# Mutations in a nanobody directed at ribosomal protein uS17

The target is the bacterial small ribosomal subunit protein uS17.

Target sequence: MERGQRKVRIGTVVSNKMQKTIVVAVEDKFRHPLYGKIVKRTKKYKVHDENNICNVGDVVKIMETRPLSKEKRWRLVEVIKKAE

Starting nanobody, numbered sequentially along the chain: QVQLVETGGGLVQAGGSLRLSCAASGNIDSFYLLGWFRQAPGKQRELVAAIINGVFIHYADSVKGRFTISRDNTKGSVYLQMNSLKPEDTAVYYCAALEVNENGDARYYWGRGTQVTVSS

Co-folded model of the target and the binder:
Amino acid sequence: MERGQRKVRIGTVVSNKMQKTIVVAVEDKFRHPLYGKIVKRTKKYKVHDENNICNVGDVVKIMETRPLSKEKRWRLVEVIKKAE
Amino acid sequence: QVQLVETGGGLVQAGGSLRLSCAASGNIDSFYLLGWFRQAPGKQRELVAAIINGVFIHYADSVKGRFTISRDNTKGSVYLQMNSLKPEDTAVYYCAALEVNENGDARYYWGRGTQVTVSS
């Protein structure tokens, strides 16, 4: 039984060297549980790009998906801004 | 909003070096990308080197090992040290900054460009 809603993130493409796969840097913000301050953390995600349309520097929207491989659990939704 | 001013271009012999500078208005630590693109005549603009999300450094394969990107947060500047220059590096070099707001709206800002010409 599939549960919940798929997570969506916005990030910047940092690699497109693999076929149908980009690496996207996403800045996460969360409230520090002890101090209450907003803390920033950047993570990299392997993201499926079926048509190889993304270039490094593009801003993209990505969505959580069922695992396509051990490390690839995200899919490209759209390119928000091309680096051009 | 964001202003970018490039300096340091010019004419240099193959094998030589140049250092490009870009003065950026605002807090350069906040940009999702800060770096350098170039465009040769008749070609598409291409990414040369960038600092992405303040932490990831990217170089185009054609410049790896020869070019080094750096920044000075105190001066609000980003630099491109270009060594072992080749005629193929001849292009207009543009400083670029990517701003992404809280709503996910993204905007690239571009400098006017500085010409780099490498003679053989």

The structures and the effect of every mutation are inferred from computational predictions, and none is measured.

## Y108F

The binder's Y108, in CDR3, forms a hydrogen bond to the backbone of target G57 and rests against A83. Replacing it with phenylalanine has a strongly negative predicted effect. The mutant cannot be placed reliably on the target. Since only the hydroxyl is removed, the bond to G57 is probably an important anchor.

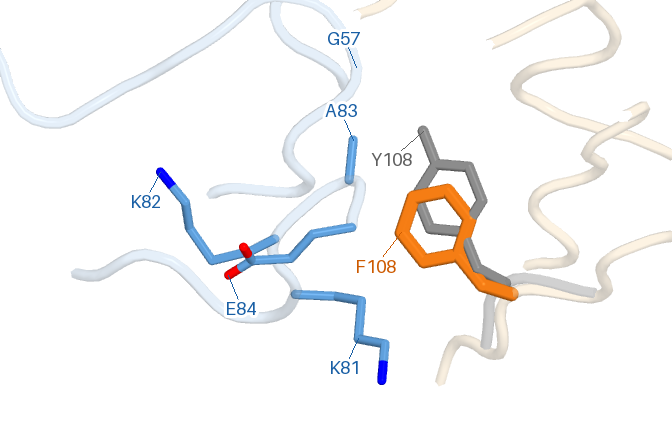
Y108F laid onto the earlier pose near target G57 and A83, with the old side chain gray, the new one orange and target residues blue. Each close-up shows one of several predicted models, with close polar atoms joined by dashes; the text counts only contacts that most of the models share.

## F56Q

In CDR2, F56 lies across target V14, A25, T42 and K44. Glutamine here is predicted to destabilize the complex severely. No dependable binding mode emerges, plausibly because a flexible amide cannot cover this patch as a flat ring does.

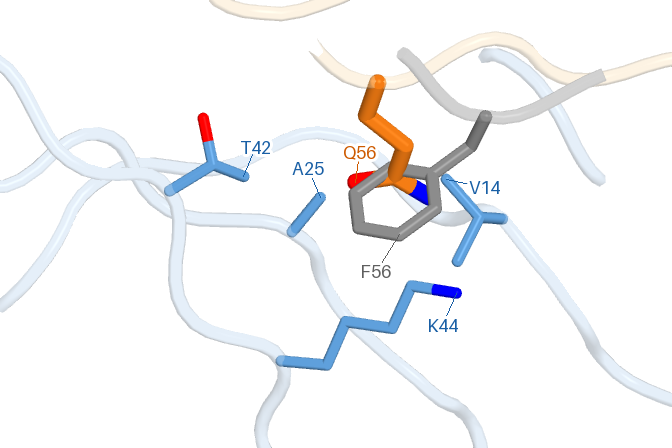
F56Q with target V14, A25, T42 and K44.

## A106M

The CDR3 residue A106 sits against target V59 and K81. With methionine in its place, the mutant scores far below the starting design. Its position on the target is uncertain, and the site may have room only for a compact side chain.

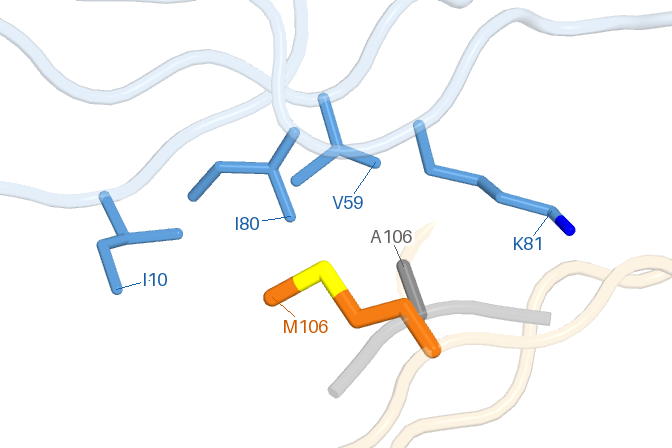
A106M with target I10, V59, I80 and K81.

## V100I

V100, also in CDR3, only grazes target V59. On mutation to isoleucine, predicted affinity increases, and this mutant becomes the current lead. I100 makes full contact with V59, so the extra carbon probably closes a small gap between nonpolar surfaces.

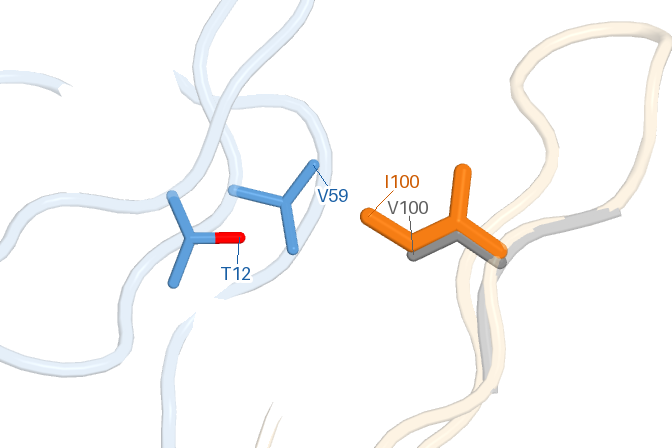
V100I with target T12 and V59.

## L33H/I100L/G104V/A106D

The binder's L33 brushes target G57, and G104 skims I10 and I80, while I100 meets V59 and A106 meets V59 and K81. Changing all four leaves the nanobody much less likely to bind, by the model. No credible pose remains. Aspartate beside the nonpolar V59 could be costly, as could added bulk at 104, but the effects cannot be separated.

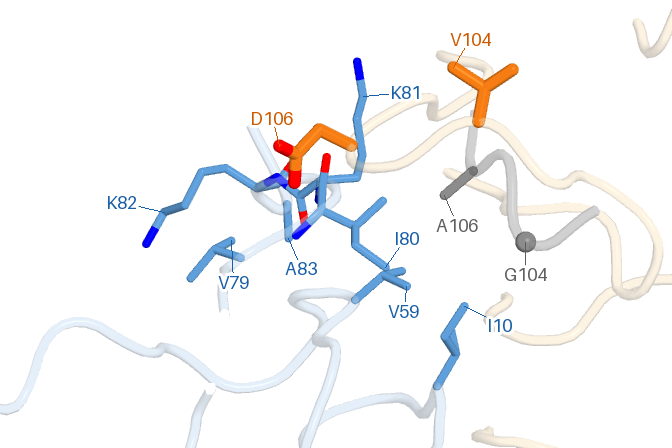
A106D and G104V laid onto the earlier pose near target I10, V59, I80 and K81.

## G54R/F56Y

G54 in CDR2 has no lasting contact with the target, whereas F56 covers target V14, A25, T42 and K44. Together the mutations are predicted to stabilize the complex, and both are carried forward.

R54 forms a salt bridge with target E27, although it also approaches the like-charged K40. Y56 keeps the contacts of the phenylalanine, and the binder's N53 now touches A25. The new charge pair is a plausible source of the gain, but neither mutation is tested alone.

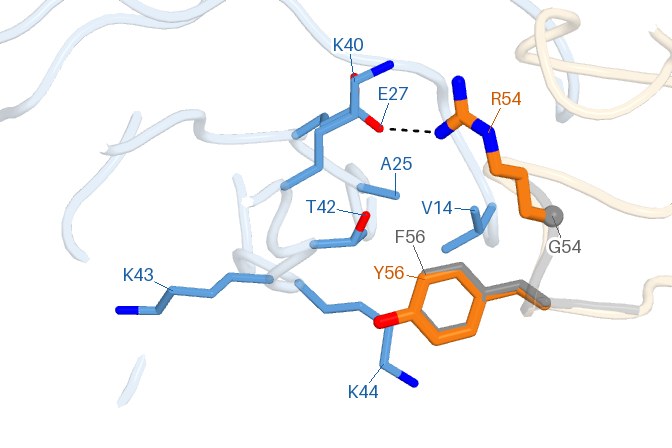
F56Y and G54R with target V14, A25, E27, K40, T42 and K44.

## Y32L/N53D/L98N/I100V

In the current lead, Y32 lies against target E27 and hydrogen-bonds to it, N53 touches A25 and T42, and L98 and I100 both meet V59. The combined mutant scores well below that lead and has no well-defined pose. It weakens the nonpolar cover of V59 and puts a negative charge near E27, either of which might contribute.

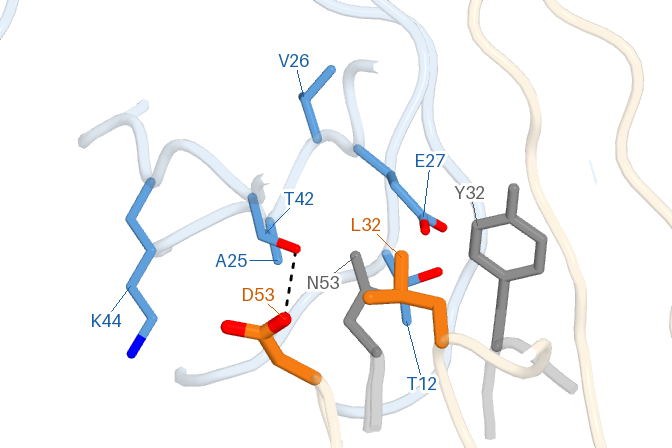
N53D and Y32L with target A25, E27 and T42.

## Y56S

Serine replaces the tyrosine that spans target V14, A25, T42 and K44. Predicted affinity decreases sharply, and the model cannot settle on a placement. A hydroxyl alone appears to be no substitute for the ring, in keeping with F56Q.

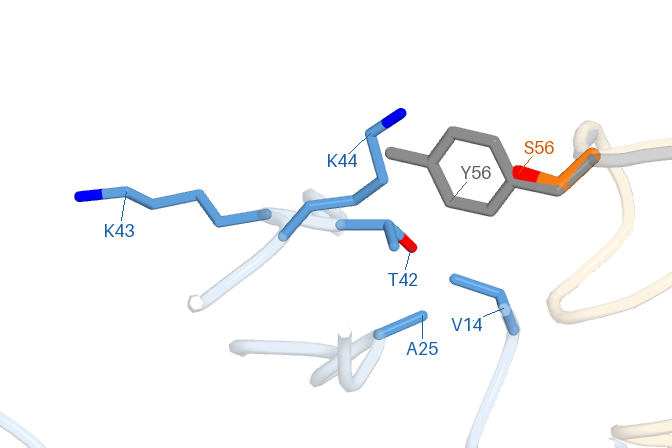
Y56S laid onto the earlier pose near target V14, A25, T42 and K44.

## Y32S/H58A/D105E/A106P

Y32 is hydrogen-bonded to target E27, H58 leans on V56, D105 has no persistent partner, and A106 touches V59 and K81. The predicted effect of the four mutations is positive, and this mutant takes over as the current lead.

P106 retains V59 and K81 and adds target I80. S32 now only grazes T12, A58 lightly touches V14 and V56, and E105 remains free. The binder's N53 gives up its contact with A25 and gains a hydrogen bond to T42. Proline may fill its site compactly while stiffening CDR3, though its contribution is not isolated. The larger side chains at 32 and 58 seem dispensable in this setting.

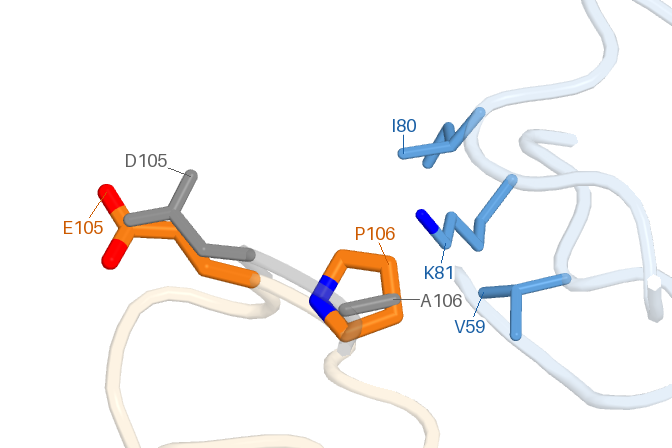
A106P and D105E with target V59, I80 and K81.

## L98Y/Y108K

L98 contacts target V59, and Y108 bonds to the G57 backbone while resting on A83. This pair of mutations is predicted to destabilize the complex greatly.

Y98 reaches V59, K81 and A83, and K108 lies along K81, bonding to the backbone of K82, A83 and E84. The G57 bond disappears, as does the salt bridge from binder D61 to target K17, and N53 trades its bond to T42 for one to the A25 backbone. New contacts at the target's C-terminus apparently do not make up for those lost.

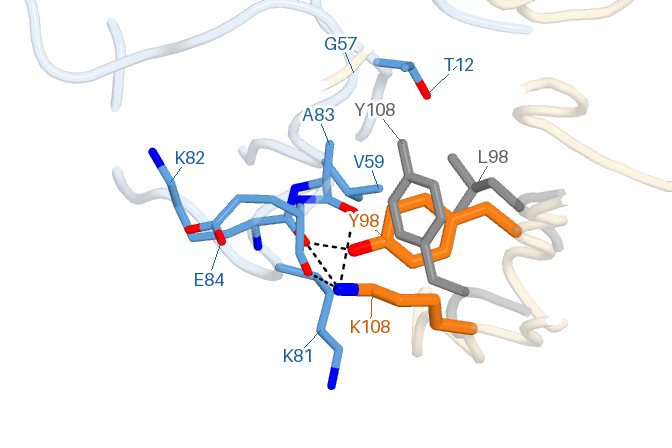
Y108K and L98Y with target G57, V59 and K81 to E84.

## N53R

N53 sits against target T42 and forms a hydrogen bond with it. An arginine here makes binding far less likely, by the model. R53 still touches T42 but loses the bond, and it takes over the salt bridge to E27 from the binder's R54. The likely result is a hydrogen bond sacrificed with no net gain in charge pairing.

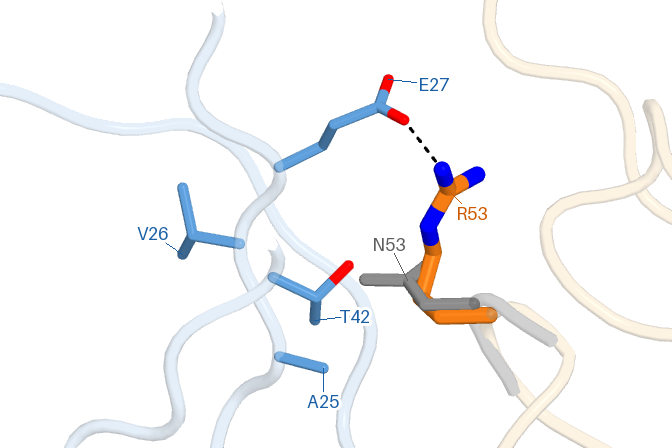
N53R with target A25, E27 and T42.

## I52Y/P106Q

The binder's I52 rests on target T12 and V14, and P106 on V59, I80 and K81. With both replaced, the design scores far below the current lead.

The nanobody adopts a different pose. Y52 contacts target I53, V79 and K82 and bonds to the I53 backbone, while Q106 touches V77 and bonds to its backbone. One or both of the larger side chains may not fit the original site.

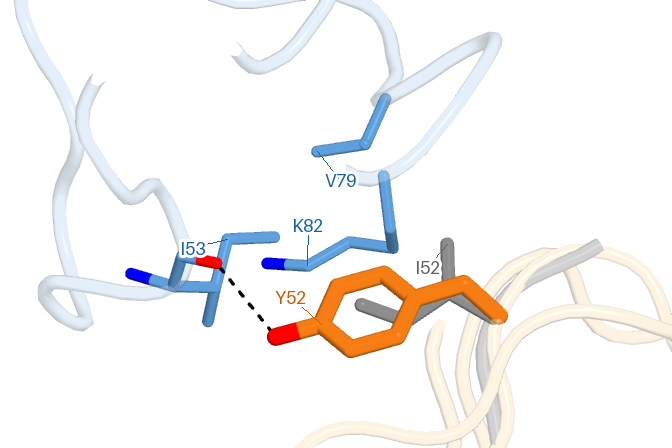
I52Y with target I53, V79 and K82, the old binder laid onto the new pose.

## Y56Q

Glutamine again takes the position facing target V14, A25, T42 and K44, this time replacing tyrosine. The predicted effect is large and negative, with no trustworthy pose. The mutations accumulated elsewhere do not seem to relieve the need for a ring here.

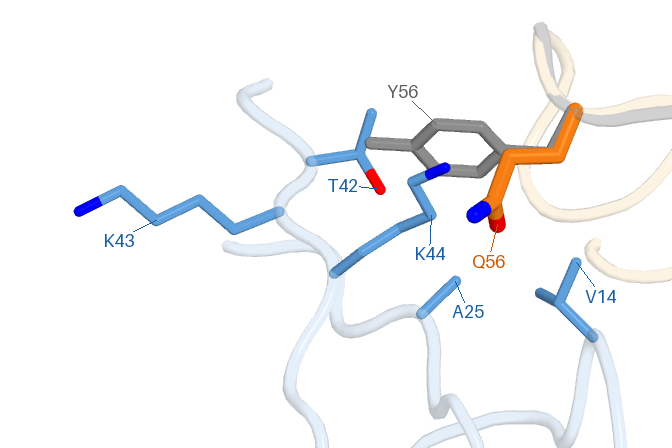
Y56Q laid onto the earlier pose near target V14, A25, T42 and K44.

## L98A

L98 lies against target V59. Shortening it to alanine decreases predicted affinity. A98 has no consistent contact, while the binder's L33 settles against G57 and I100 reaches I10. These adjustments probably compensate only in part for the lost nonpolar contact.

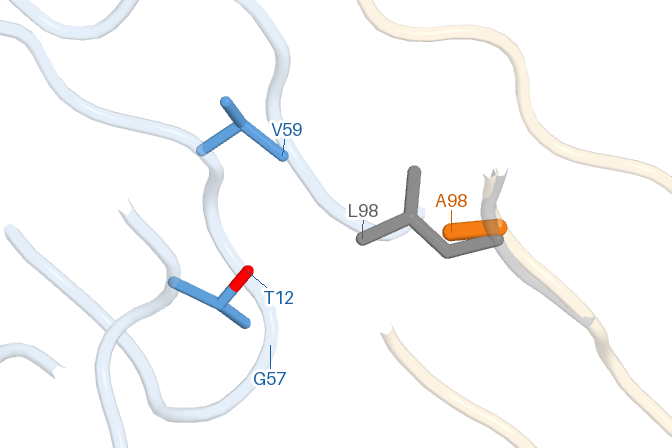
L98A with target T12, G57 and V59.

## I52L/Y59F

I52 contacts target T12 and V14, and the binder's Y59 has only a glancing contact with K17. Although both mutations are conservative, they are predicted to destabilize the complex strongly.

L52 and F59 keep the same partners, but N53 loses its hydrogen bond to T42. Altered branching at 52 might shift its neighbor, yet the contacts do not fully explain so large a drop.

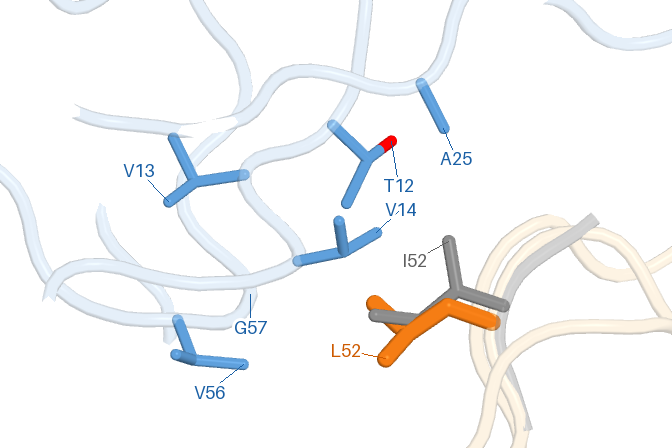
I52L with target T12, V14 and A25.

## Y108L

Leucine replaces the tyrosine that bonds to the backbone of target G57 and touches A83. The mutant is much less likely to bind, by the model. L108 contacts K81 and A83, and L33 moves against G57, but the G57 hydrogen bond is gone, along with that between N53 and T42. As with Y108F, nonpolar contact alone appears insufficient.

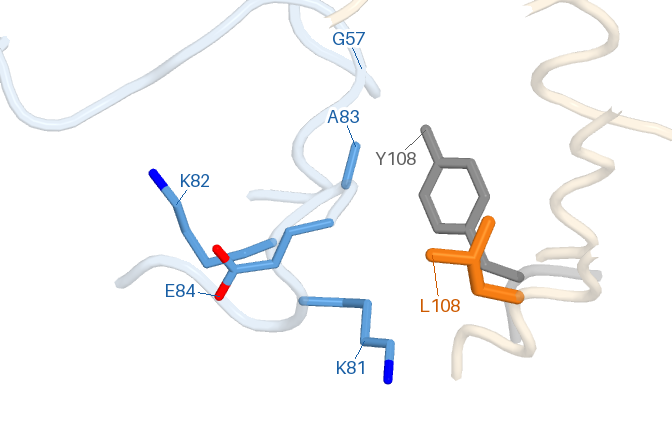
Y108L with target G57, K81 and A83.

## S32N/L33F/I52F/Y108W

S32 skims target T12, and L33 skims T12 and G57. I52 rests on T12 and V14, while Y108 engages G57 and A83. Enlarging all four causes a steep decrease in predicted affinity and leaves the pose unresolved. Crowding near T12 and loss of the tyrosine hydroxyl are both possible causes.

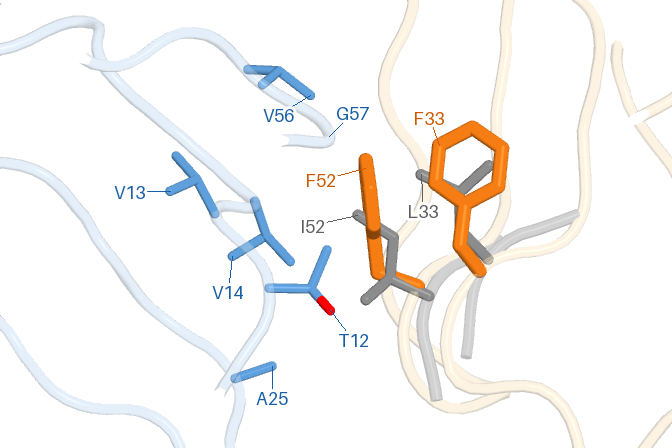
I52F and L33F with target T12, V14 and G57.

## S32G/I52L/Y56V/Y59G

The binder's S32 and Y59 make marginal contact with target T12 and K17, respectively. I52 meets T12 and V14, and Y56 covers V14, A25, T42 and K44. This mutant scores far below the current lead, with no reliable placement. Losing the ring at 56 could suffice, although the glycines may also loosen the loops.

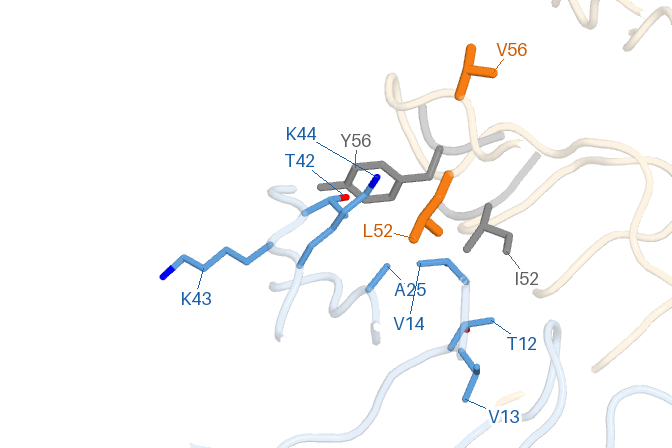
I52L and Y56V with target T12, V14, A25, T42 and K44.

## N53D/Y56F/Y59N/Y108L

N53 bonds to target T42, Y56 spans the patch around V14 and A25, Y59 brushes K17, and Y108 bonds to G57. The predicted effect of changing them together is strongly negative, and no convincing complex forms. Y108L is already very damaging alone, so the result says little about the other mutations.

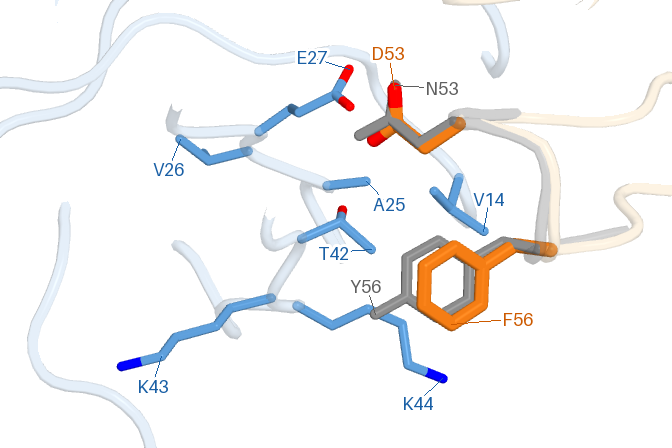
N53D and Y56F laid onto the earlier pose near target V14, A25, E27, T42 and K44.

## The final design and what uS17 asks of a binder

The best design is Y32S/G54R/F56Y/H58A/V100I/D105E/A106P. It scores far above the starting nanobody, and its interface is predicted with confidence.

Final sequence: QVQLVETGGGLVQAGGSLRLSCAASGNIDSFSLLGWFRQAPGKQRELVAAIINRVYIAYADSVKGRFTISRDNTKGSVYLQMNSLKPEDTAVYYCAALEINENGEPRYYWGRGTQVTVSS

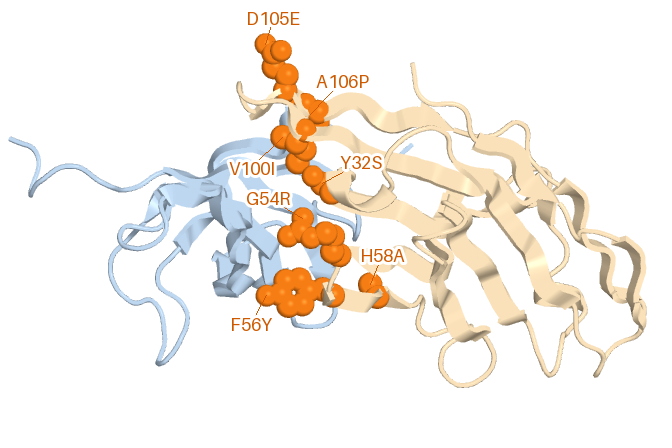
The final complex, with the target pale blue, the binder pale orange and side chains that differ from the start shown as orange spheres.

In CDR2, the predictions favor an aromatic ring at 56 over target V14, A25, T42 and K44. Beside it they favor isoleucine at 52 against T12 and V14, asparagine at 53 bonded to T42, and an arginine at 54 paired with E27, though the evidence for 52 and 54 comes only from combined mutations.

In CDR3, they favor tyrosine at 108 for its bond to the G57 backbone, and nonpolar side chains around target V59: leucine at 98, isoleucine at 100 and a compact proline or alanine at 106. The framework completes the modelled interface, with F37 and W110 at the target's C-terminus, L47 on V56 and D61 paired with K17, although these positions are never varied.

The predictions argue against removing the ring at 56 or the hydroxyl at 108, shortening 98, lengthening 106 and adding a competing arginine at 53. Extra contacts elsewhere are not expected to repay the loss of these anchors.